Interviewer: The target is a DUF3024 domain-containing protein from Thiogranum longum: MNVSNLALQRAKRQLESFCVERSCPGDTLTCLLENDSLLLANNEQALVRLQLDGARWRIFWRRDKGQWEPWPHLPVCDDMQQVIEQLDQAPLHVHWSG

The starting binder is a nanobody, numbered sequentially along its chain: QVQLQESGGGLVQPGGSLRLSCAASGRTSRITSMSWFRQAPGKEREFVATAAWNNDITFYADSVQGRFTVSRDNAKNTVYLQMNSLKPEDTAVYYCAIQLKGSPLGRYDYWGQGTQVTVSS

Modelled complex:
């Protein structure tokens, strides 16, 4: 069992707690694990990709043409708690294109 | 309770600029973000921009990216929307809204009454 797998599972649980706490009627946040990345989706539309790179997290967000771009402001975080602080202030419940 | 007051709307020609303000009063200590939305007649309300309260995080709808800038003044509990290179499709009632700490992400706890922006020749 490698350390990256344990770190991913721990981070996944933290993100799942965020999703449960922040979902509401009409905005169901979910977390999916894909290889070495976590996806955050609203109503099954992927909005954020979190990629583990060594001991740090890279944050990407989906734009209206489907492309992934680095998170504005703080695109690299030291742990999942920093990631959640970034996400907590974002309007994840609205479509980015308007 | 929080009260929100927008100001700065008006009539402007295409290519012009306006600066909107949204001042919050009341119990403002739990604000986590202040956001701008807009609604044109016959259309659904849409997100425009947001400013996080405790850091420099900002987000913009793609339709306004590069033309609009959101900023804040925490001492005045005020958020601003600088709108440049205005187009007729920017015509709408602009609303500010806030989220408080602990609210679900889909909930904006308080809304202003709106300010009209009209972009017309």
């Amino acid at each position: 069992m490698n350390v990256s797998n344990l770190a991913l599972q721990r981070a996944k649980r933290q993100l799942e707690s965020f999703c449960v706490e922040r979902s509401c009627p009409g905005d169901t946040l979910t977390c999916l694990l894909e290889n070495d990345s976590l996806l955050l989706a609203n109503n099954e539309q992927a909005l954020v990709r979190l990629q583990l790179d060594g001991a740090r997290w890279r944050i990407f967000w989906r734009r209206d043409k489907g492309q992934w771009e680095p998170w504005p402001h703080l695109p690299v975080c030291d742990d999942m708690q920093q990631v959640i602080e970034q996400l907590d202030q974002a309007p994840l419940h609205v479509h980015w294109s308007g | 309770q929080v009260q929100l007051q927008e100001s700065g709307g008006g009539l402007v020609q295409p290519g012009g600029s306006l600066r909107l303000s949204c001042a919050a009063s009341g119990r403002t200590s739990r604000i986590t973000s202040m956001s701008w939305f807009r609604q044109a007649p016959g259309k659904e309300r849409e997100f425009v921009a947001t400013a996080a309260w405790n850091n420099d995080i900002t987000f913009y709808a793609d339709s306004v990216q590069g033309r609009f800038t959101v900023s804040r003044d925490n001492a005045k509990n005020t958020v601003y929307l600088q709108m440049n290179s205005l187009k007729p499709e920017d015509t709408a009632v602009y609303y500010c809204a806030i989220q408080l700490k602990g609210s679900p992400l889909g909930r904006y706890d308080y809304w202003g009454q709106g300010t009209q922006v009209t972009v017309s020749s």

Where does it sit?

Designer: CDR2 and nearby framework cover the target's Q89 to W96 stretch and W71 to H73, while CDR3 reaches target R22, C24 and H93. Every structure and binding effect here is a computer prediction, not a measurement. Each design is compared with the parent, the best so far.

Interviewer: Binder W53, in CDR2, has no steady contact. Is W53R predicted to bind more strongly?

Designer: No, it appears comparable. The arginine only grazes target Q89, so the parent stays.

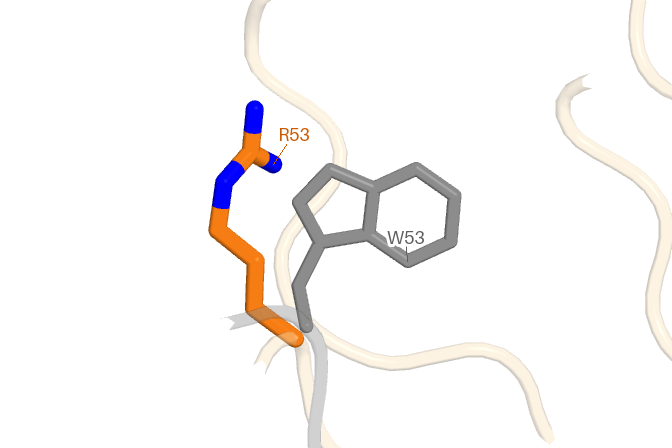
W53R, with no target residue near enough to draw; close-ups show old side chains gray, new ones orange and target residues blue. Each close-up shows one of several predicted models, with close polar atoms joined by dashes; the text counts only contacts that most of the models share.

Interviewer: Next come S33F in CDR1, with S103G and Y108F in CDR3. S33 has no steady partner, S103 brushes target R22, and Y108 packs against and hydrogen-bonds to target H93. True or false: these cost predicted binding.

Designer: True, binding is lost. No reliable pose emerges, and the blame can't be divided.

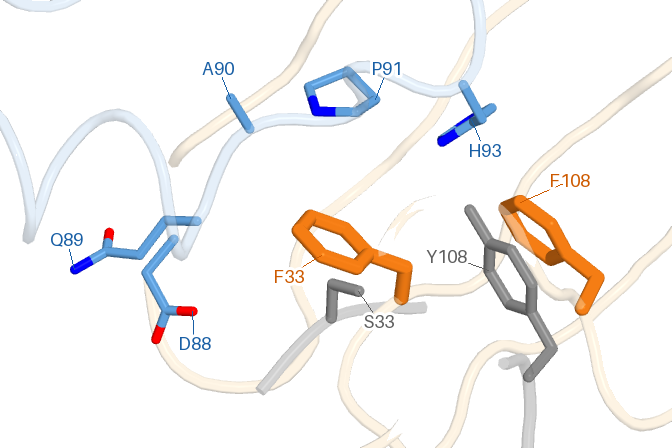
Y108F and S33F with target D88 to P91 and H93.

Interviewer: F59, in CDR2, lies against target W61, W71, P72, A90, P91 and W96. What happens to binding with F59H?

Designer: It likely goes down. The pose is uncertain, but a smaller, more polar ring probably suits this hydrophobic patch less well.

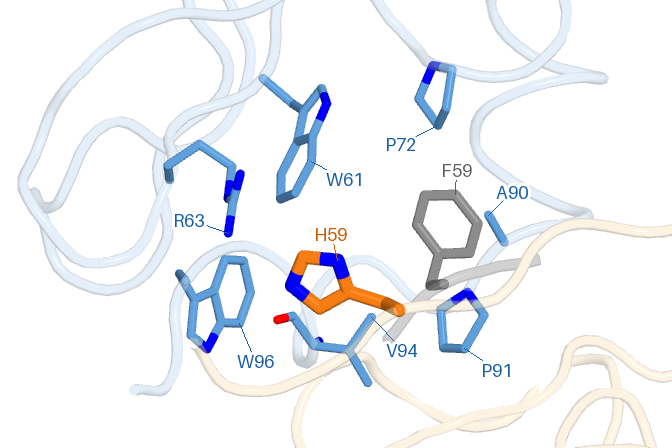
F59H with target residues including W61, P91 and W96.

Interviewer: I57, also in CDR2, rests on target H73. How would you categorise I57P?

Designer: Affinity-reducing, by prediction, with no dependable pose. Proline may distort the backbone here.

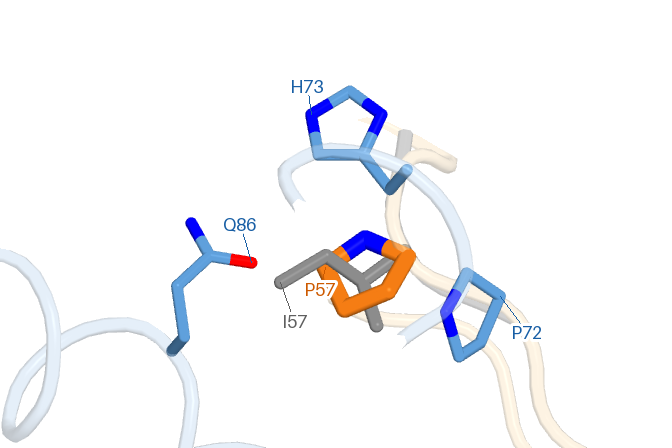
I57P laid onto the parent's pose, with target P72, H73 and Q86.

Interviewer: G106, in CDR3, skims target R22, C24, D27 and H93. Is G106S predicted to bind more strongly?

Designer: No, it appears comparable. Serine hydrogen-bonds to target D27 and touches H93, but binder F59 loses target W96, perhaps offsetting that. The parent stands.

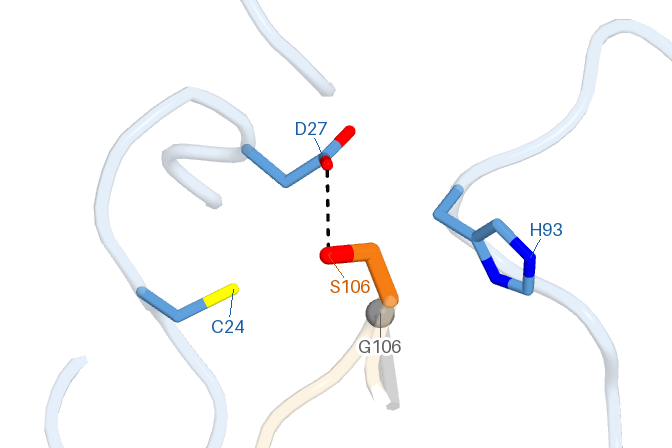
G106S with target C24, D27 and H93.

Interviewer: T50, in CDR2, sits against target P91. True or false: T50P costs predicted binding.

Designer: True, and no convincing pose forms. Proline lacks a backbone NH, which may unsettle the strand leading into CDR2.

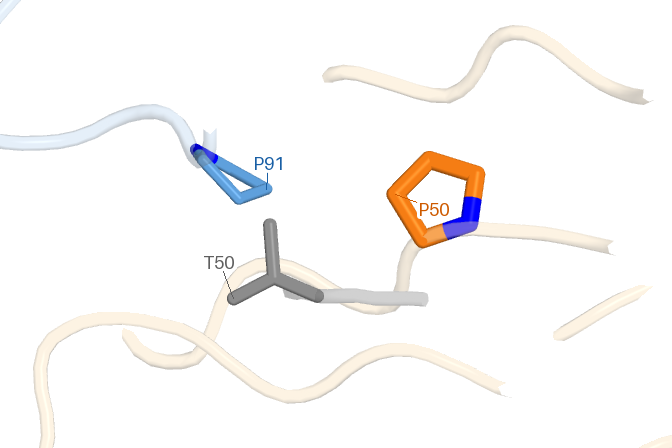
T50P with target P91.

Interviewer: A52 packs against target Q89, D56 grazes target H73, and G106 makes only glancing contacts. What happens with A52G, D56G and G106N together?

Designer: Binding likely goes up, and this becomes the parent. N106 hydrogen-bonds to target D27 and packs against C24 and H93. Both glycines contact little, but binder N54 gains a backbone hydrogen bond to target Q89, so CDR2 may settle better. No single swap earns the credit.

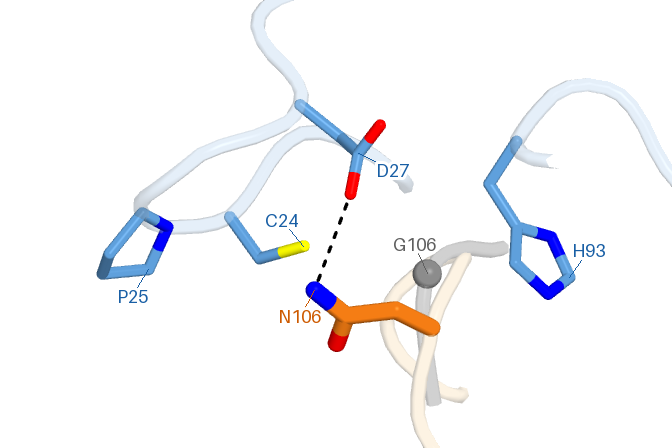
G106N with target C24, P25, D27 and H93.

Interviewer: Now W53R, L105I, N106G and R107H. W53's backbone bonds to target Q89, L105 lies against target R22, L29, L92 and H93, N106 bonds to target D27, and R107 has no steady partner. Which category?

Designer: Predicted affinity-enhancing, so all four carry forward. R53 forms a salt bridge with target D88 and bonds to E85's backbone. I105 keeps leucine's contacts and adds target D27, while G106 gives up its hydrogen bond and H107 stays unengaged. W53R was neutral earlier, so any benefit from it probably depends on the other changes.

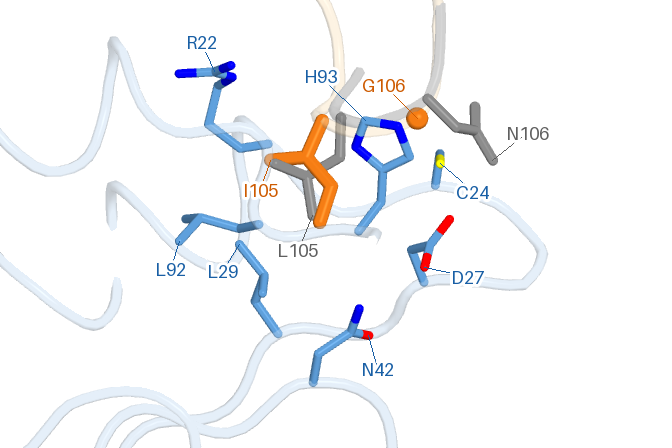
L105I and N106G with target residues including R22, D27, L29, L92 and H93.

Interviewer: Y108 still packs against and bonds to target H93. Is Y108S predicted to bind more strongly?

Designer: No, far more weakly. Serine hardly reaches that histidine, and binder F59's contacts rearrange. A hydroxyl alone apparently can't replace the ring.

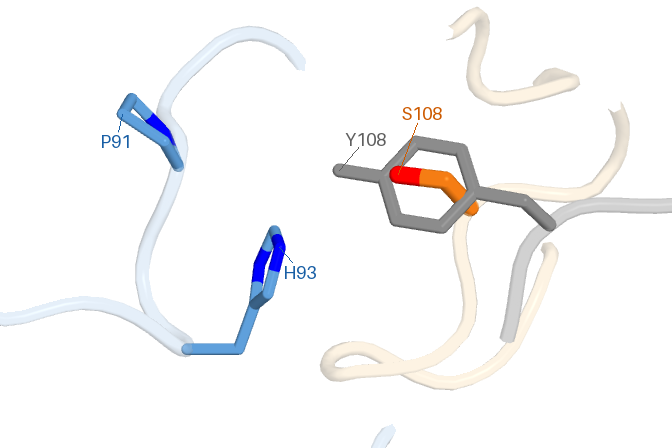
Y108S with target P91 and H93.

Interviewer: Consider T50Y, G52Q, Q99Y and Y108D. T50 and G52 brush target Q89, T50 also P91; Q99, in CDR3, brushes target R22; Y108 holds target H93. True or false: predicted binding suffers.

Designer: True, heavily. The binder takes a different pose, with Y50 and Y99 against target P72, Q52 bonded to target H73's backbone and D108 unengaged. Added bulk and the missing ring could both contribute.

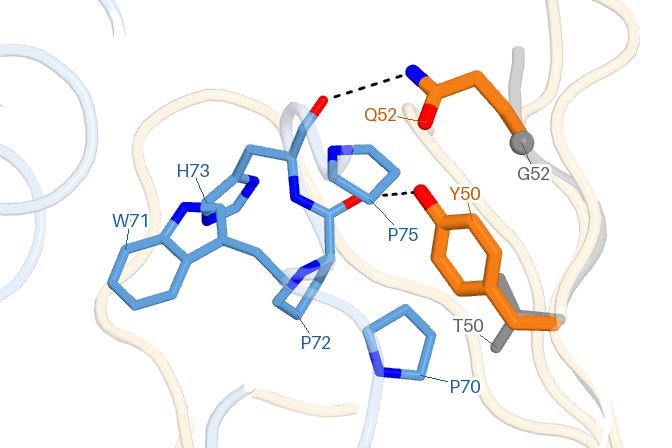
T50Y and G52Q with target P70 to H73 and P75, the old binder laid onto the new pose.

Interviewer: What happens with T50F, R53I and G106Y? T50 and G106 touch only lightly, while R53 engages target E85, D88 and Q89.

Designer: Binding likely drops sharply, with no trustworthy pose. Isoleucine can't form the salt bridge, and the new rings may crowd the interface.

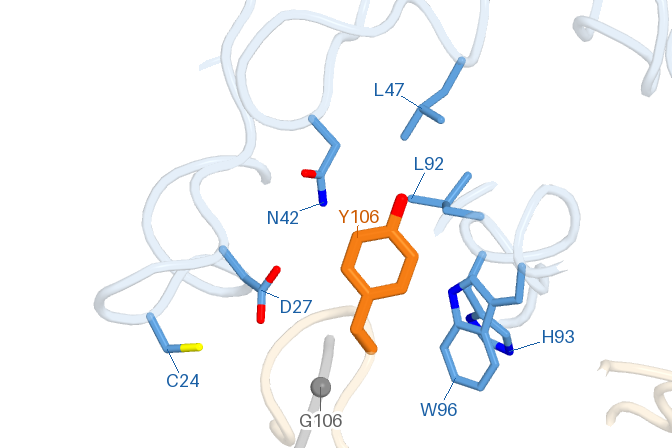
G106Y with target residues including C24, D27, N42 and H93.

Interviewer: F59 now covers target W71, H73, Q89 to P91 and W96. Categorise F59A.

Designer: Affinity-reducing, as modelled. The pose shifts, alanine touches only target V94 and W96, and binder R53 loses its salt bridge. As histidine also suggested, this patch seems to want a large nonpolar ring.

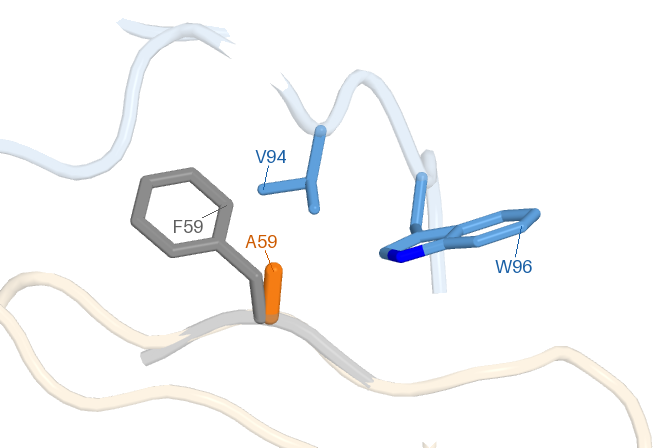
F59A with target V94 and W96, the old binder laid onto the new pose.

Interviewer: Take R53E, F59Y, G106I and Y108A. R53 pairs with target D88, F59 fills that patch, and G106 grazes target H93 while Y108 holds it. Is stronger binding predicted?

Designer: No, much weaker, in a shifted pose. Y59 loses target P91 and W96, and A108 leaves H93, though I106 reaches target D27, L29 and N42. E53 merely brushes target Q89 and probably suits the acidic neighbourhood poorly.

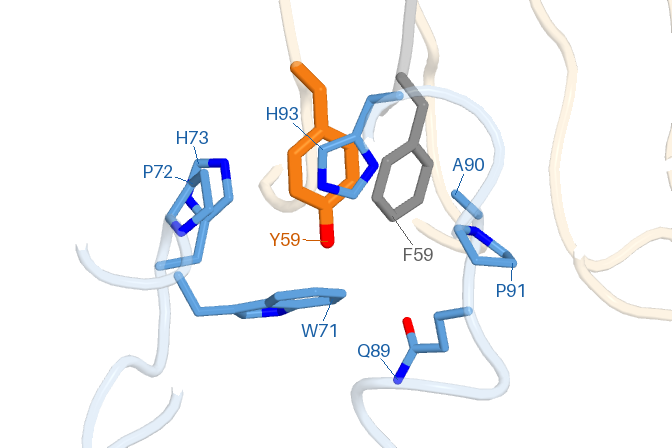
F59Y with target W71 to H73, Q89 to P91 and H93.

Interviewer: P104, in CDR3, rests on target C24. True or false: P104I costs predicted binding.

Designer: True. Isoleucine keeps C24 and adds target R22, but CDR2 loses its salt bridge and contacts with target H73. Proline's rigidity may help position the binder.

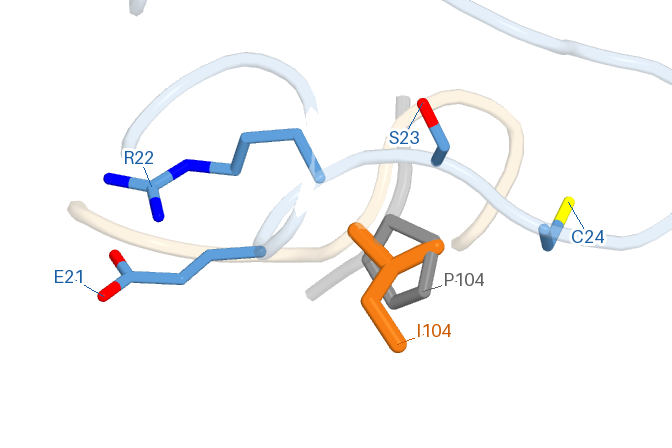
P104I with target E21 to C24.

Interviewer: T50 and G52 barely meet target Q89, while R53 bridges to target D88. What happens with T50V, G52Q and R53N?

Designer: Binding likely falls a long way. V50 packs against target P91 and Q52 engages Q89, but N53 has no steady partner, and framework bonds to target H95 and S97 disappear. Those losses seem to outweigh the gains.

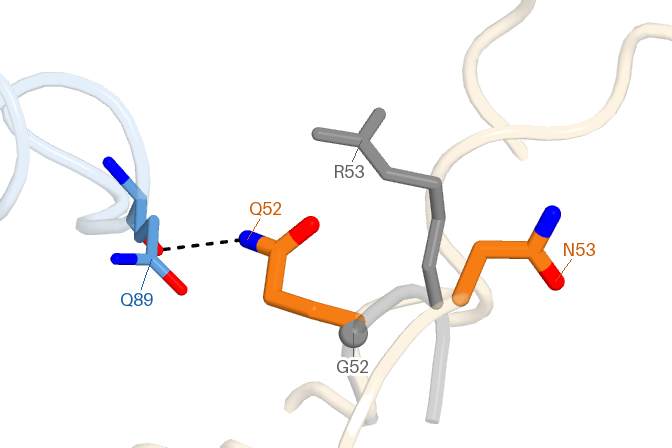
R53N and G52Q with target Q89, the old binder laid onto the new pose.

Interviewer: Q99 only skims target R22. Categorise Q99R.

Designer: Predicted affinity-enhancing, and it becomes the parent. R99 forms a salt bridge with target D88 and bonds to its backbone, while binder R53 gives up its own bridge. That double hold seems to outweigh sitting near the target's positive R22.

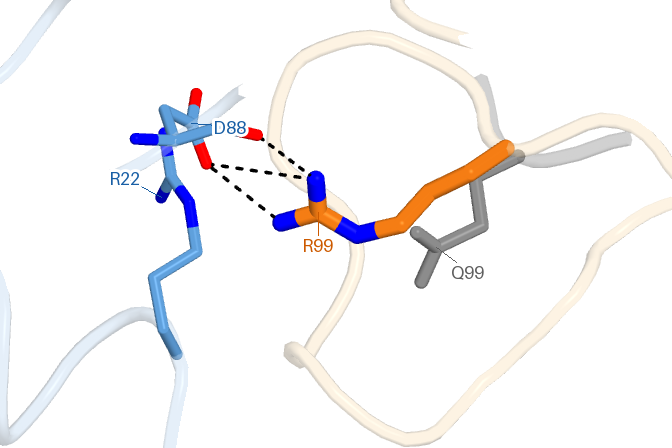
Q99R with target R22 and D88.

Interviewer: Now T58L, F59Y, I105L and G106H. T58's backbone bonds to target H73, F59 covers the patch around target P91, I105 contacts target R22, D27, L29, L92 and H93, and G106 brushes D27 and H93. Is stronger binding predicted?

Designer: No, far weaker. L58 keeps its backbone bond, but Y59 loses target W96, and H106 takes over target D27 and H93 from position 105. Framework bonds to target H95 and S97 vanish, possibly because the binder sits differently; no one swap can be blamed.

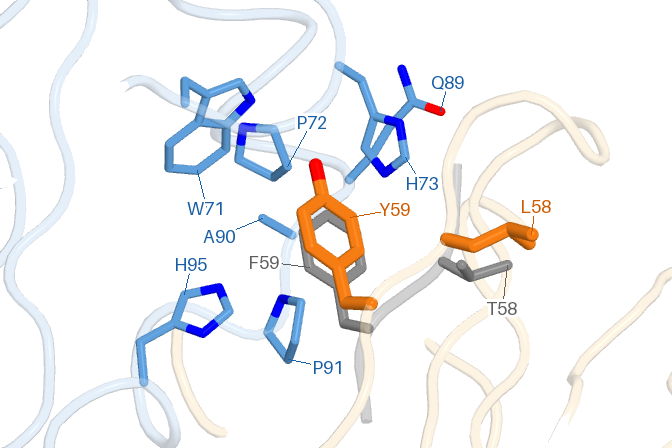
F59Y and T58L with target W71 to H73, Q89 to P91 and H95.

Interviewer: G102 and S103 graze target R22, G102 also E21, and Y108 lies against target H93. True or false: G102I, S103R and Y108F cost predicted binding.

Designer: True, a great deal. F108 keeps H93, and I102 and R103 barely touch R22, so local contacts explain little. Further off, binder F59 loses target H73 and W96.

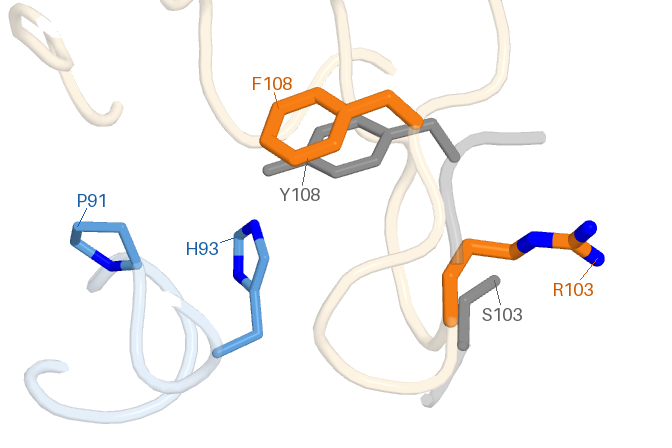
Y108F and S103R with target P91 and H93.

Interviewer: Which design comes out best?

Designer: The one carrying A52G, W53R, D56G, Q99R, L105I and R107H, with position 106 back at glycine. It is predicted to bind far better than the start, with moderate confidence in its interface.

Its sequence is: QVQLQESGGGLVQPGGSLRLSCAASGRTSRITSMSWFRQAPGKEREFVATAGRNNGITFYADSVQGRFTVSRDNAKNTVYLQMNSLKPEDTAVYYCAIRLKGSPIGHYDYWGQGTQVTVSS

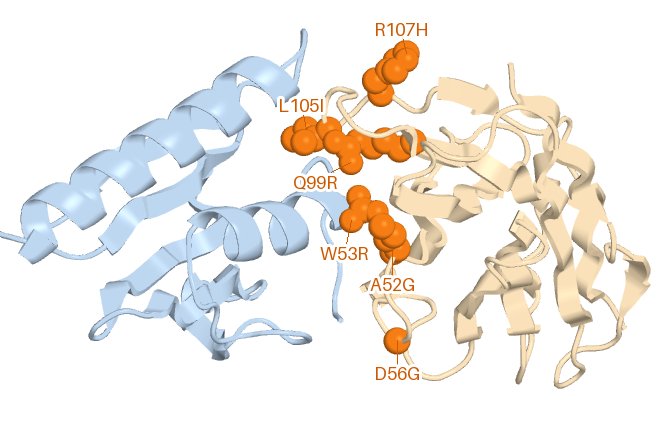
The final complex, target pale blue and binder pale orange, with side chains changed from the start as orange spheres.

Interviewer: So what does this target want?

Designer: The predictions favor phenylalanine at binder 59 for the patch around target P91 and W96, tyrosine at 108 against target H93, and arginine at 99 for target D88. In CDR3, they favor proline at 104 beside target C24 and an aliphatic side chain at 105 against target L29 and L92. Binder F47 covers target P91 and V94, R53 and I57 meet target Q89, and Y60 and D62 hydrogen-bond to the target's tail.

They disfavor proline at 50 or 57 and shrinking the rings at 59 or 108. Bulk at 50, 52 or 106, tyrosine at 59 and replacing R53 also fare badly, but only in combinations, so those warnings are less certain.